# Editing a minibinder against a bacteriocin immunity protein

A tyrosine on one of the target's helices lies in the middle of this binding site, with more helix and two stretches of loop around it. The target is a bacteriocin immunity protein from Schleiferilactobacillus, and the binder has 80 residues, with two helices facing the site.

Target sequence: MSKPSITEQTQALFSDMYTILGPEFPKIRGFLLQAYKDLDRNAPQVIIARLTNTIYQESLGKRPAYPQQFEDDLAALGRLMTSNGYGYVLGYDWRNRYY

Starting binder: MRARLSREEKEEIFRDAQRSHRKIQRAIEREIRRAERELENAADDEDEAEEASRWLRFSRNYLALVNSFFENFLRNLFSQ

A model of the two together, with the target as the first chain:
Amino acid sequence: MSKPSITEQTQALFSDMYTILGPEFPKIRGFLLQAYKDLDRNAPQVIIARLTNTIYQESLGKRPAYPQQFEDDLAALGRLMTSNGYGYVLGYDWRNRYY
Amino acid sequence: MRARLSREEKEEIFRDAQRSHRKIQRAIEREIRRAERELENAADDEDEAEEASRWLRFSRNYLALVNSFFENFLRNLFSQ
Repeated sequence: MSKPSITEQTQALFSDMYTILGPEFPKIRGFLLQAYKDLDRNAPQVIIARLTNTIYQESLGKRPAYPQQFEDDLAALGRLMTSNGYGYVLGYDWRNRYY
Repeated sequence: MRARLSREEKEEIFRDAQRSHRKIQRAIEREIRRAERELENAADDEDEAEEASRWLRFSRNYLALVNSFFENFLRNLFSQ
């Protein structure tokens, strides 16, 4: 057993993203904290979908100056979501996000 | 846990989901076209080309994710 679970991988990515992102992004840091807490009681796929929609929607057209590692982690969340399946998850809708 | 859905209910859910999906697709595709134009217009400016490529990749990643969500949603809605 050498492969972390999807929950563990999600926690690691959220933690890394929060650490990388500076105080100039307080809204997104807040969403990351909420998403991390939500992992205790929700399937990681549900939380990843909600968080990624939130971050992408906050970014679309605005081009925030994110550190490159943050963008890499965001892409990794997307791959984690799609490669592990997500059942009948309602995260398909871009309206499903934090505010 | 999901209750069984009638054909009419599935079609209604599908239409709403499709409309929502098209809205976000159009928004993302607009950003992709913007970045593509910026890449074309960058010519020899390495910094401008790199920035345009960054936002092109970013927007394409979101488009792929949104399309994957919608495809997975459809599979589950109609494969029961």

Both the structures and the verdicts on binding come from computation, without measurement. Each design edits the binder of the best design so far and is compared with it.

## Serine 20 to glycine, tyrosine 62 to arginine

Ser20, on the binder's first helix, hydrogen-bonds to the target's Trp94. Tyr62, on the second, rests on the target's Tyr56 and hydrogen-bonds to Asn53 and Gln57. What happens when both change?

Predicted affinity falls sharply. Arg62 still meets Tyr56, but those hydrogen bonds disappear and the binder shifts. Either edit could be responsible.

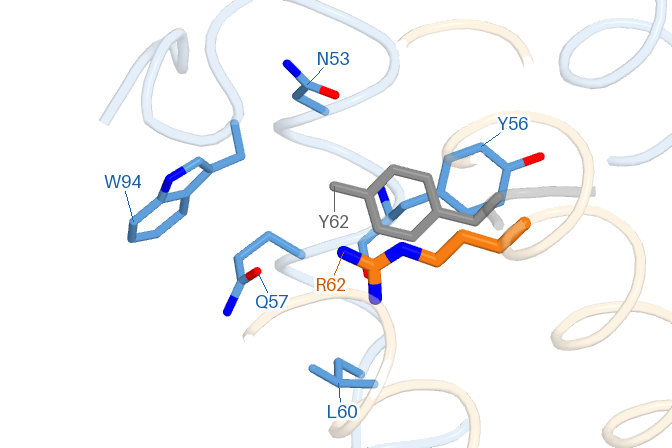
Tyrosine 62 to arginine, old side chain gray and new orange, with the target's Asn53, Tyr56 and Gln57 in blue. These views use one predicted model apiece and draw its polar contacts as dashes; the description keeps to bonds found in a majority of the models.

## Aspartate 16 to tryptophan, tryptophan 55 to glutamine

Asp16 grazes the target's Tyr92, while Trp55 lies against its Arg63 and Pro64. Does it matter where the tryptophan sits?

This design ranks lower. Trp16 reaches the target's Asp93, but Gln55 keeps only Arg63, and the binder's Tyr62 loses its hydrogen bonds. A broad ring probably covers that proline-containing loop better.

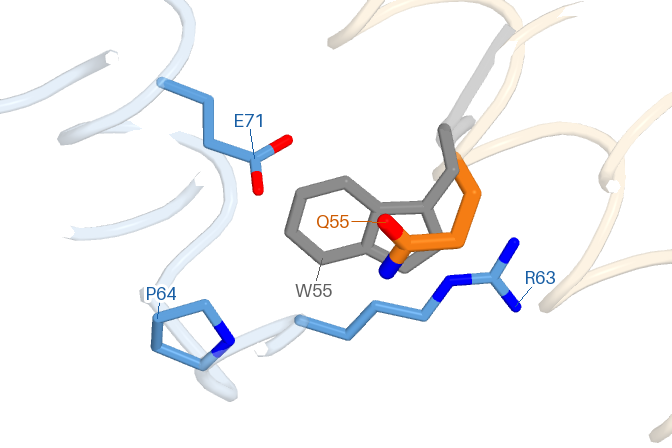
Tryptophan 55 to glutamine, beside the target's Arg63 and Pro64.

## Lysine 23 to arginine, arginine 57 to glutamate, tyrosine 62 to phenylalanine

Lys23 and Arg57 merely brush the target's Trp94 and Gln68. How does the binder fare with these changed and Tyr62 stripped of its hydroxyl?

It comes out far behind in the prediction. Arg23 and Glu57 make no lasting contact. Phe62 touches the target's Thr52, Asn53, Tyr56 and Tyr92 in a shifted pose, suggesting that the hydroxyl helps position the helix.

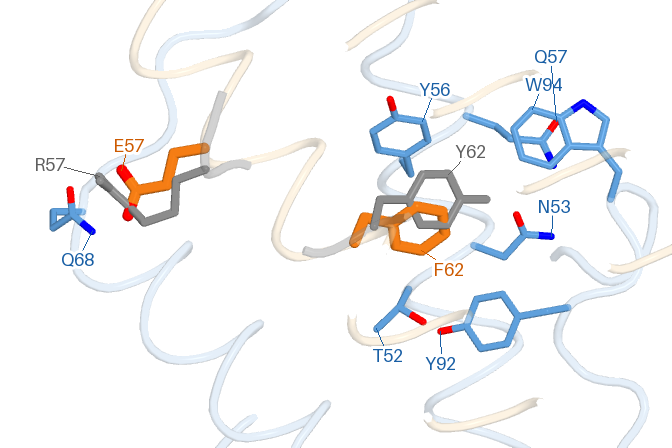
Tyrosine 62 to phenylalanine and arginine 57 to glutamate, with the target's Asn53, Tyr56 and Gln68.

## Phenylalanine 73 to leucine, leucine 77 to proline

Near the binder's tail, Phe73 leans on the target's Tyr92 and Leu77 has no steady partner. What do a smaller side chain and a helix breaker do here?

Predicted affinity holds level, and the edits are left behind. Leu73 finds the target's Leu90, perhaps trading one hydrophobic contact for another, and Pro77 stays clear.

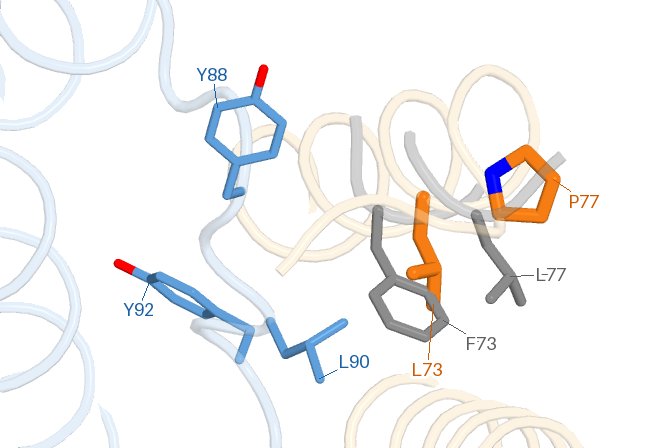
Phenylalanine 73 to leucine and leucine 77 to proline, near the target's Leu90 and Tyr92.

## Alanine 35 to valine, glutamate 38 to lysine, phenylalanine 58 to isoleucine

Ala35 skims the target's Arg63, and Glu38 forms a salt bridge with it. Phe58 nestles among the target's Tyr56, Ser59, Tyr66, Glu71 and Leu74. What follows from replacing all three?

The design ranks far lower, and no reliable arrangement of the complex emerges. Charge repulsion at Arg63 and a poorly filled pocket are plausible causes, though untested separately.

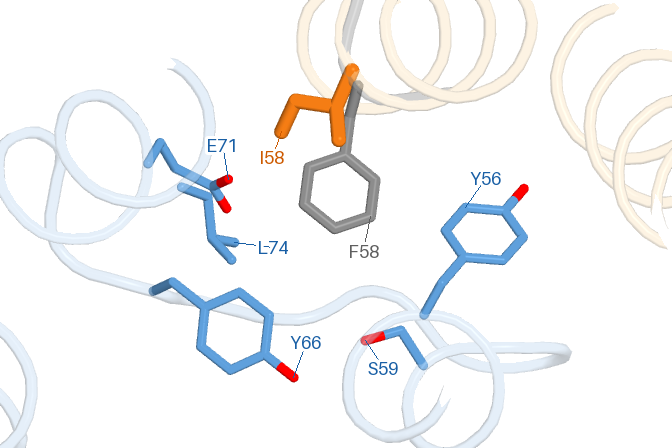
Phenylalanine 58 to isoleucine, among the target's Tyr56, Tyr66 and Leu74.

## Aspartate 16 to serine, alanine 35 to valine

Asp16 and Ala35 only just reach the target's Tyr92 and Arg63. Do such marginal positions count?

Predicted affinity falls. Ser16 has no steady partner and Val35 still skims Arg63, yet the binder shifts. These contacts do not explain why.

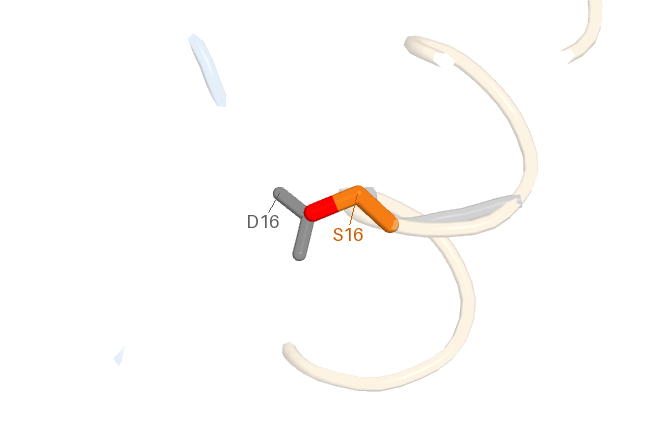
Aspartate 16 to serine, with the old binder laid onto the new pose and no target residue close enough to draw.

## Tyrosine 62 to methionine, phenylalanine 70 to alanine

Tyr62 bonds to the target's Asn53 and Gln57, and Phe70 grazes its Tyr92. Can the binder do without these rings?

The design ranks much lower. Met62 lies against the target's Thr52 and Tyr56 but cannot reproduce the hydroxyl's bonds, Ala70 loses touch, and the pose moves. Position 62 is again the likelier cause.

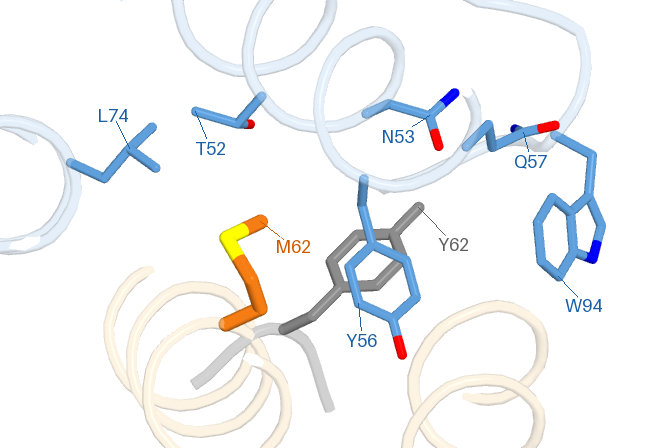
Tyrosine 62 to methionine, near the target's Thr52, Asn53 and Tyr56.

## Arginine 2 to tyrosine, asparagine 76 to lysine

Arg2, in the binder's opening loop, has no steady contact, while Asn76 hydrogen-bonds to the backbone of the target's Gly87. What does editing both ends do?

Predicted affinity rises, making this the best design so far, and both edits carry forward. Tyr2 only brushes the target's Tyr88, and Lys76 its Tyr86 and Gly87. Such light contacts leave the gain unexplained.

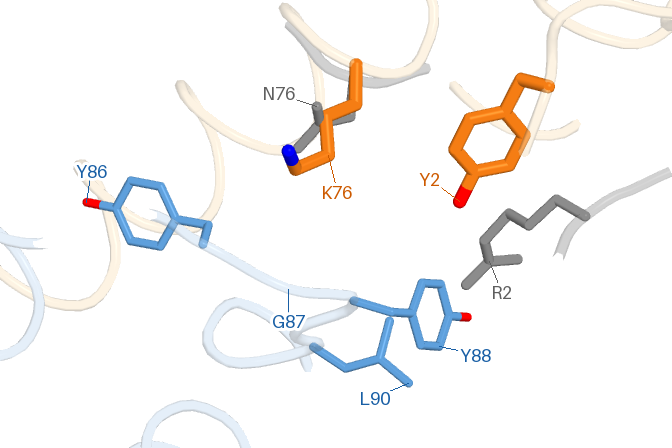
Asparagine 76 to lysine and arginine 2 to tyrosine, by the target's Tyr86, Gly87 and Tyr88.

## Tyrosine 62 to tryptophan, leucine 65 to valine, lysine 76 to glutamate

Tyr62 holds the target's Asn53 and Gln57, Leu65 spans its Thr52 and Gly78, and Lys76 grazes its Tyr86 and Gly87. How do a larger ring, a shorter branch and a reversed charge combine?

Predicted affinity drops steeply. Trp62 meets the target's Tyr56, Gln57 and Leu60 without hydrogen bonding, Val65 keeps only Gly78, and Glu76 touches Tyr88. Ring size apparently cannot substitute for the hydroxyl, though the other edits may contribute.

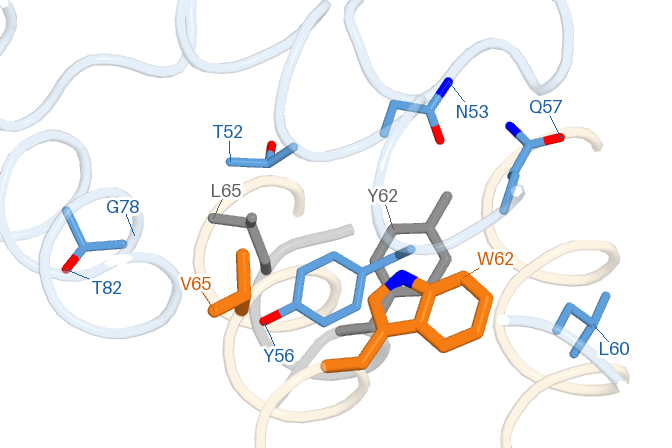
Tyrosine 62 to tryptophan and leucine 65 to valine, with the target's Thr52, Tyr56 and Gly78.

## Phenylalanine 70 to lysine, phenylalanine 73 to arginine

Both rings now rest on the target's Tyr92. Can positive side chains serve instead?

The design comes out behind in the prediction. Lys70 makes no lasting contact, and Arg73 just skirts the target's Tyr86, Gly87 and Val89. This loop seems to prefer hydrophobic cover.

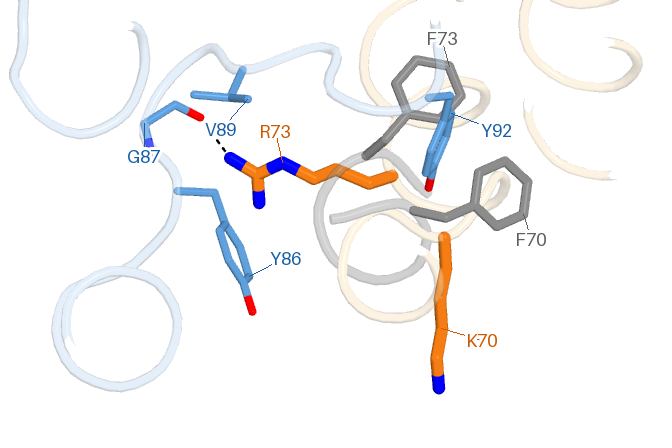
Phenylalanine 73 to arginine and phenylalanine 70 to lysine, near the target's Val89 and Tyr92.

## Glutamate 38 to leucine, valine 66 to histidine

Glu38 pairs with the target's Arg63, and Val66 lightly touches its Asn53, Gly91 and Tyr92. What comes of removing the charge and adding a ring?

It ranks far lower. Leu38 cannot form the salt bridge, and as His66 settles on Tyr92, the binder's Tyr62 lets go of Asn53. Lost charge pairing, crowding or both could be at work.

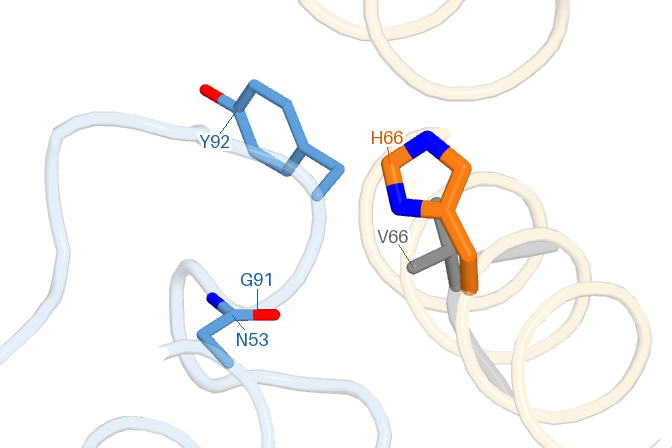
Valine 66 to histidine, beside the target's Asn53, Gly91 and Tyr92.

## Arginine 34 to lysine, serine 68 to tyrosine, asparagine 72 to glycine

Arg34 bonds to the backbone of the target's Gly61 and sits against the like-charged Arg63. Ser68 hydrogen-bonds to the target's Tyr86, which Asn72 also touches. How does this reshaping fare?

It comes out ahead in the prediction and becomes the best design so far, keeping all three edits. Tyr68 lies across the target's Met81, Thr82, Tyr86 and Gly87, hydrogen-bonding to the backbone of all but Thr82. That reach is the likeliest benefit, though it is not isolated. Gly72, a helical turn away, may make room, while Lys34 remains near Arg63.

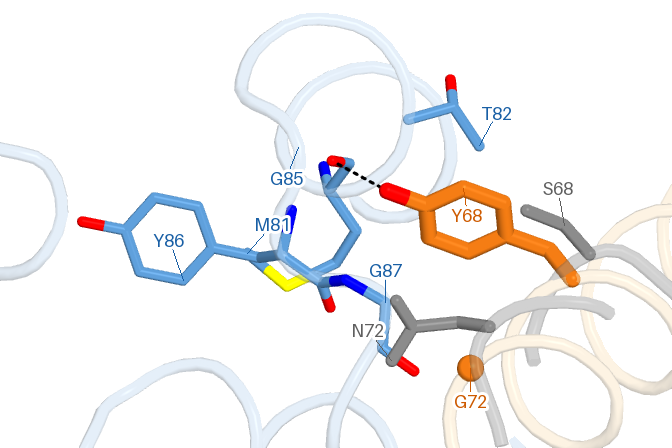
Serine 68 to tyrosine and asparagine 72 to glycine, with the target's Met81, Tyr86 and Gly87.

## Serine 20 to glycine, tyrosine 68 to phenylalanine, phenylalanine 69 to leucine

Ser20 bonds to the target's Asp93 and Trp94, and Tyr68 to its backbone. Phe69 contacts its Ala49, Met81, Gly87, Val89 and Tyr92. Can all three be trimmed?

Predicted affinity falls. Phe68 keeps most of its packing and Leu69 retains Ala49, Met81 and Tyr92, but the hydrogen bonds at positions 20 and 68 vanish, which probably accounts for the drop.

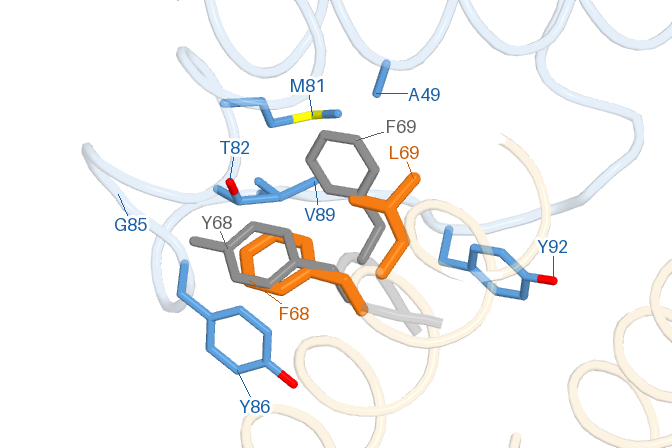
Tyrosine 68 to phenylalanine and phenylalanine 69 to leucine, near the target's Ala49, Met81 and Tyr86.

## Phenylalanine 69 to leucine, glutamate 71 to alanine, arginine 75 to tyrosine

Phe69 sits between the target's Ala49 and Tyr92, while the binder's Glu71 and Arg75 lack steady partners. How does leucine do in this company?

The design ranks about the same and is not carried forward. Leu69 touches the target's Ala49, Tyr92 and Trp94, Ala71 grazes Tyr86, and Tyr75 reaches Leu90. Leucine may suffice, or Tyr75 may offset a loss.

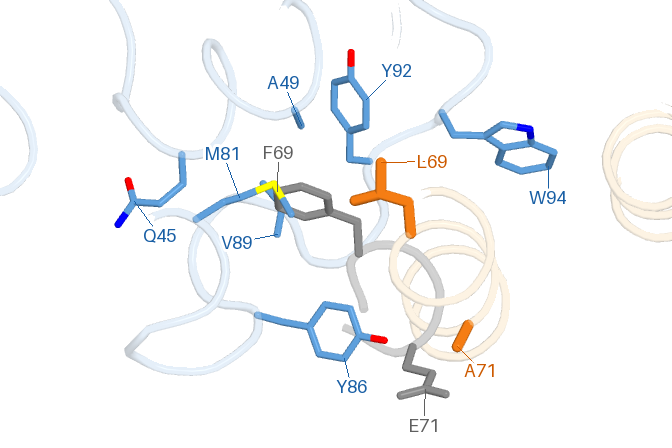
Phenylalanine 69 to leucine and glutamate 71 to alanine, with the target's Ala49, Tyr86 and Tyr92.

## Isoleucine 28 to tyrosine, phenylalanine 73 to tyrosine

Ile28 brushes the target's Leu60, and Phe73 now lies on its Gly91. What do two more tyrosines bring?

The design ranks lower. Tyr28 gains a hydrogen bond to the backbone of the target's Tyr56 and presses on Leu60, but Tyr73 only skims the loop, and the binder's Tyr68 loses Met81. The new bond may come at the expense of fit elsewhere.

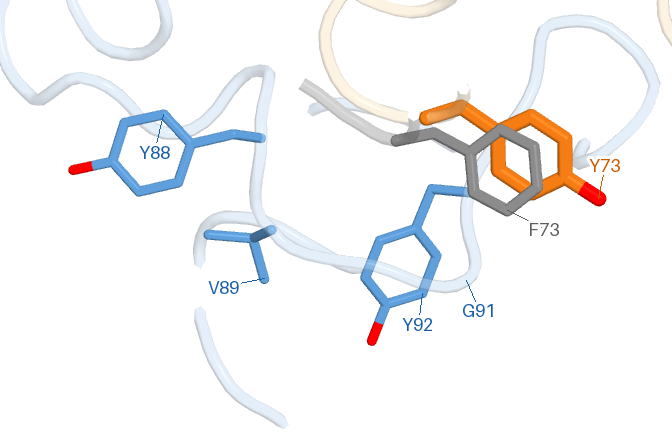
Phenylalanine 73 to tyrosine, by the target's Val89, Gly91 and Tyr92.

## Aspartate 16 to glutamate, phenylalanine 69 to leucine, arginine 75 to tyrosine

Asp16 and Arg75 have no steady contacts, and Phe69 bridges the target's Ala49 and Tyr92. Does a longer acid alter the picture?

Predicted affinity is essentially unchanged, so the best design so far stands. Glu16 barely reaches the target's Arg95, seemingly too lightly to matter, while Leu69 and Tyr75 repeat their earlier contacts.

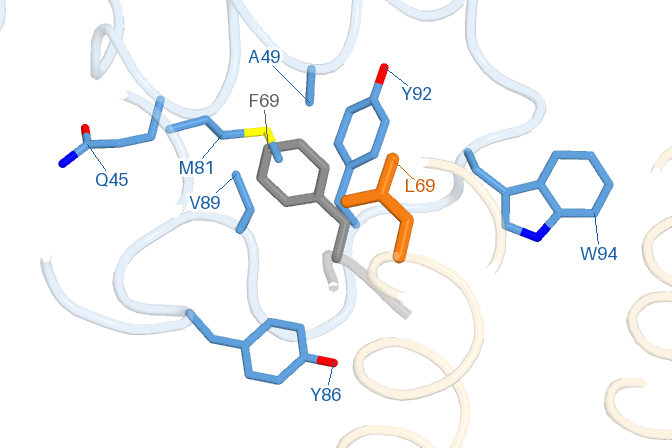
Phenylalanine 69 to leucine, among the target's Ala49, Tyr92 and Trp94.

## What this target wants

The best design overall ranks higher than the start and has a confidently predicted interface. It carries Tyr2, Lys34, Tyr68, Gly72 and Lys76.

Final binder: MYARLSREEKEEIFRDAQRSHRKIQRAIEREIRKAERELENAADDEDEAEEASRWLRFSRNYLALVNYFFEGFLRKLFSQ

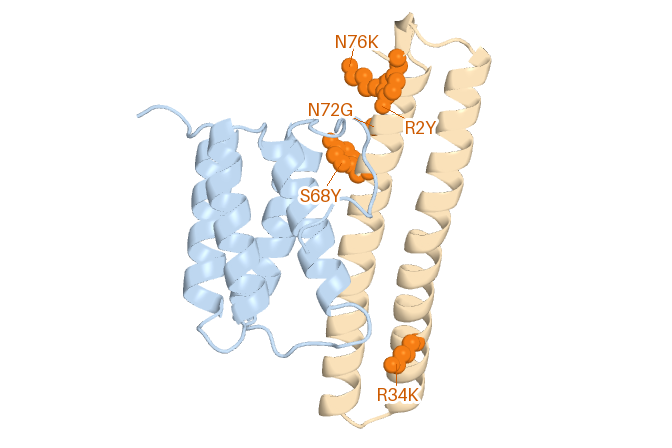
The final complex, target pale blue and binder pale orange, with side chains that differ from the start as orange spheres.

Because edits came in groups, claims about single positions remain inferences. The predictions most consistently favor tyrosine at binder position 62, with its ring on the target's Tyr56 and its hydroxyl toward Asn53 and Gln57: every design replacing it ranks far lower. They also favor Tyr68 against the target's backbone at Met81, Tyr86 and Gly87, and Phe58 in the pocket by Leu74.

Around that core, they favor a small hydrogen-bonding Ser20 at the target's Trp94, and an acidic Glu38 and broad Trp55 at its Arg63. Binder positions 69 and 73 appear to need hydrophobic side chains, with leucine tolerated in the combinations tried. The predictions argue against removing those hydroxyls, breaking the salt bridge to Arg63, or putting positive charges in place of the rings beside the target's Tyr92.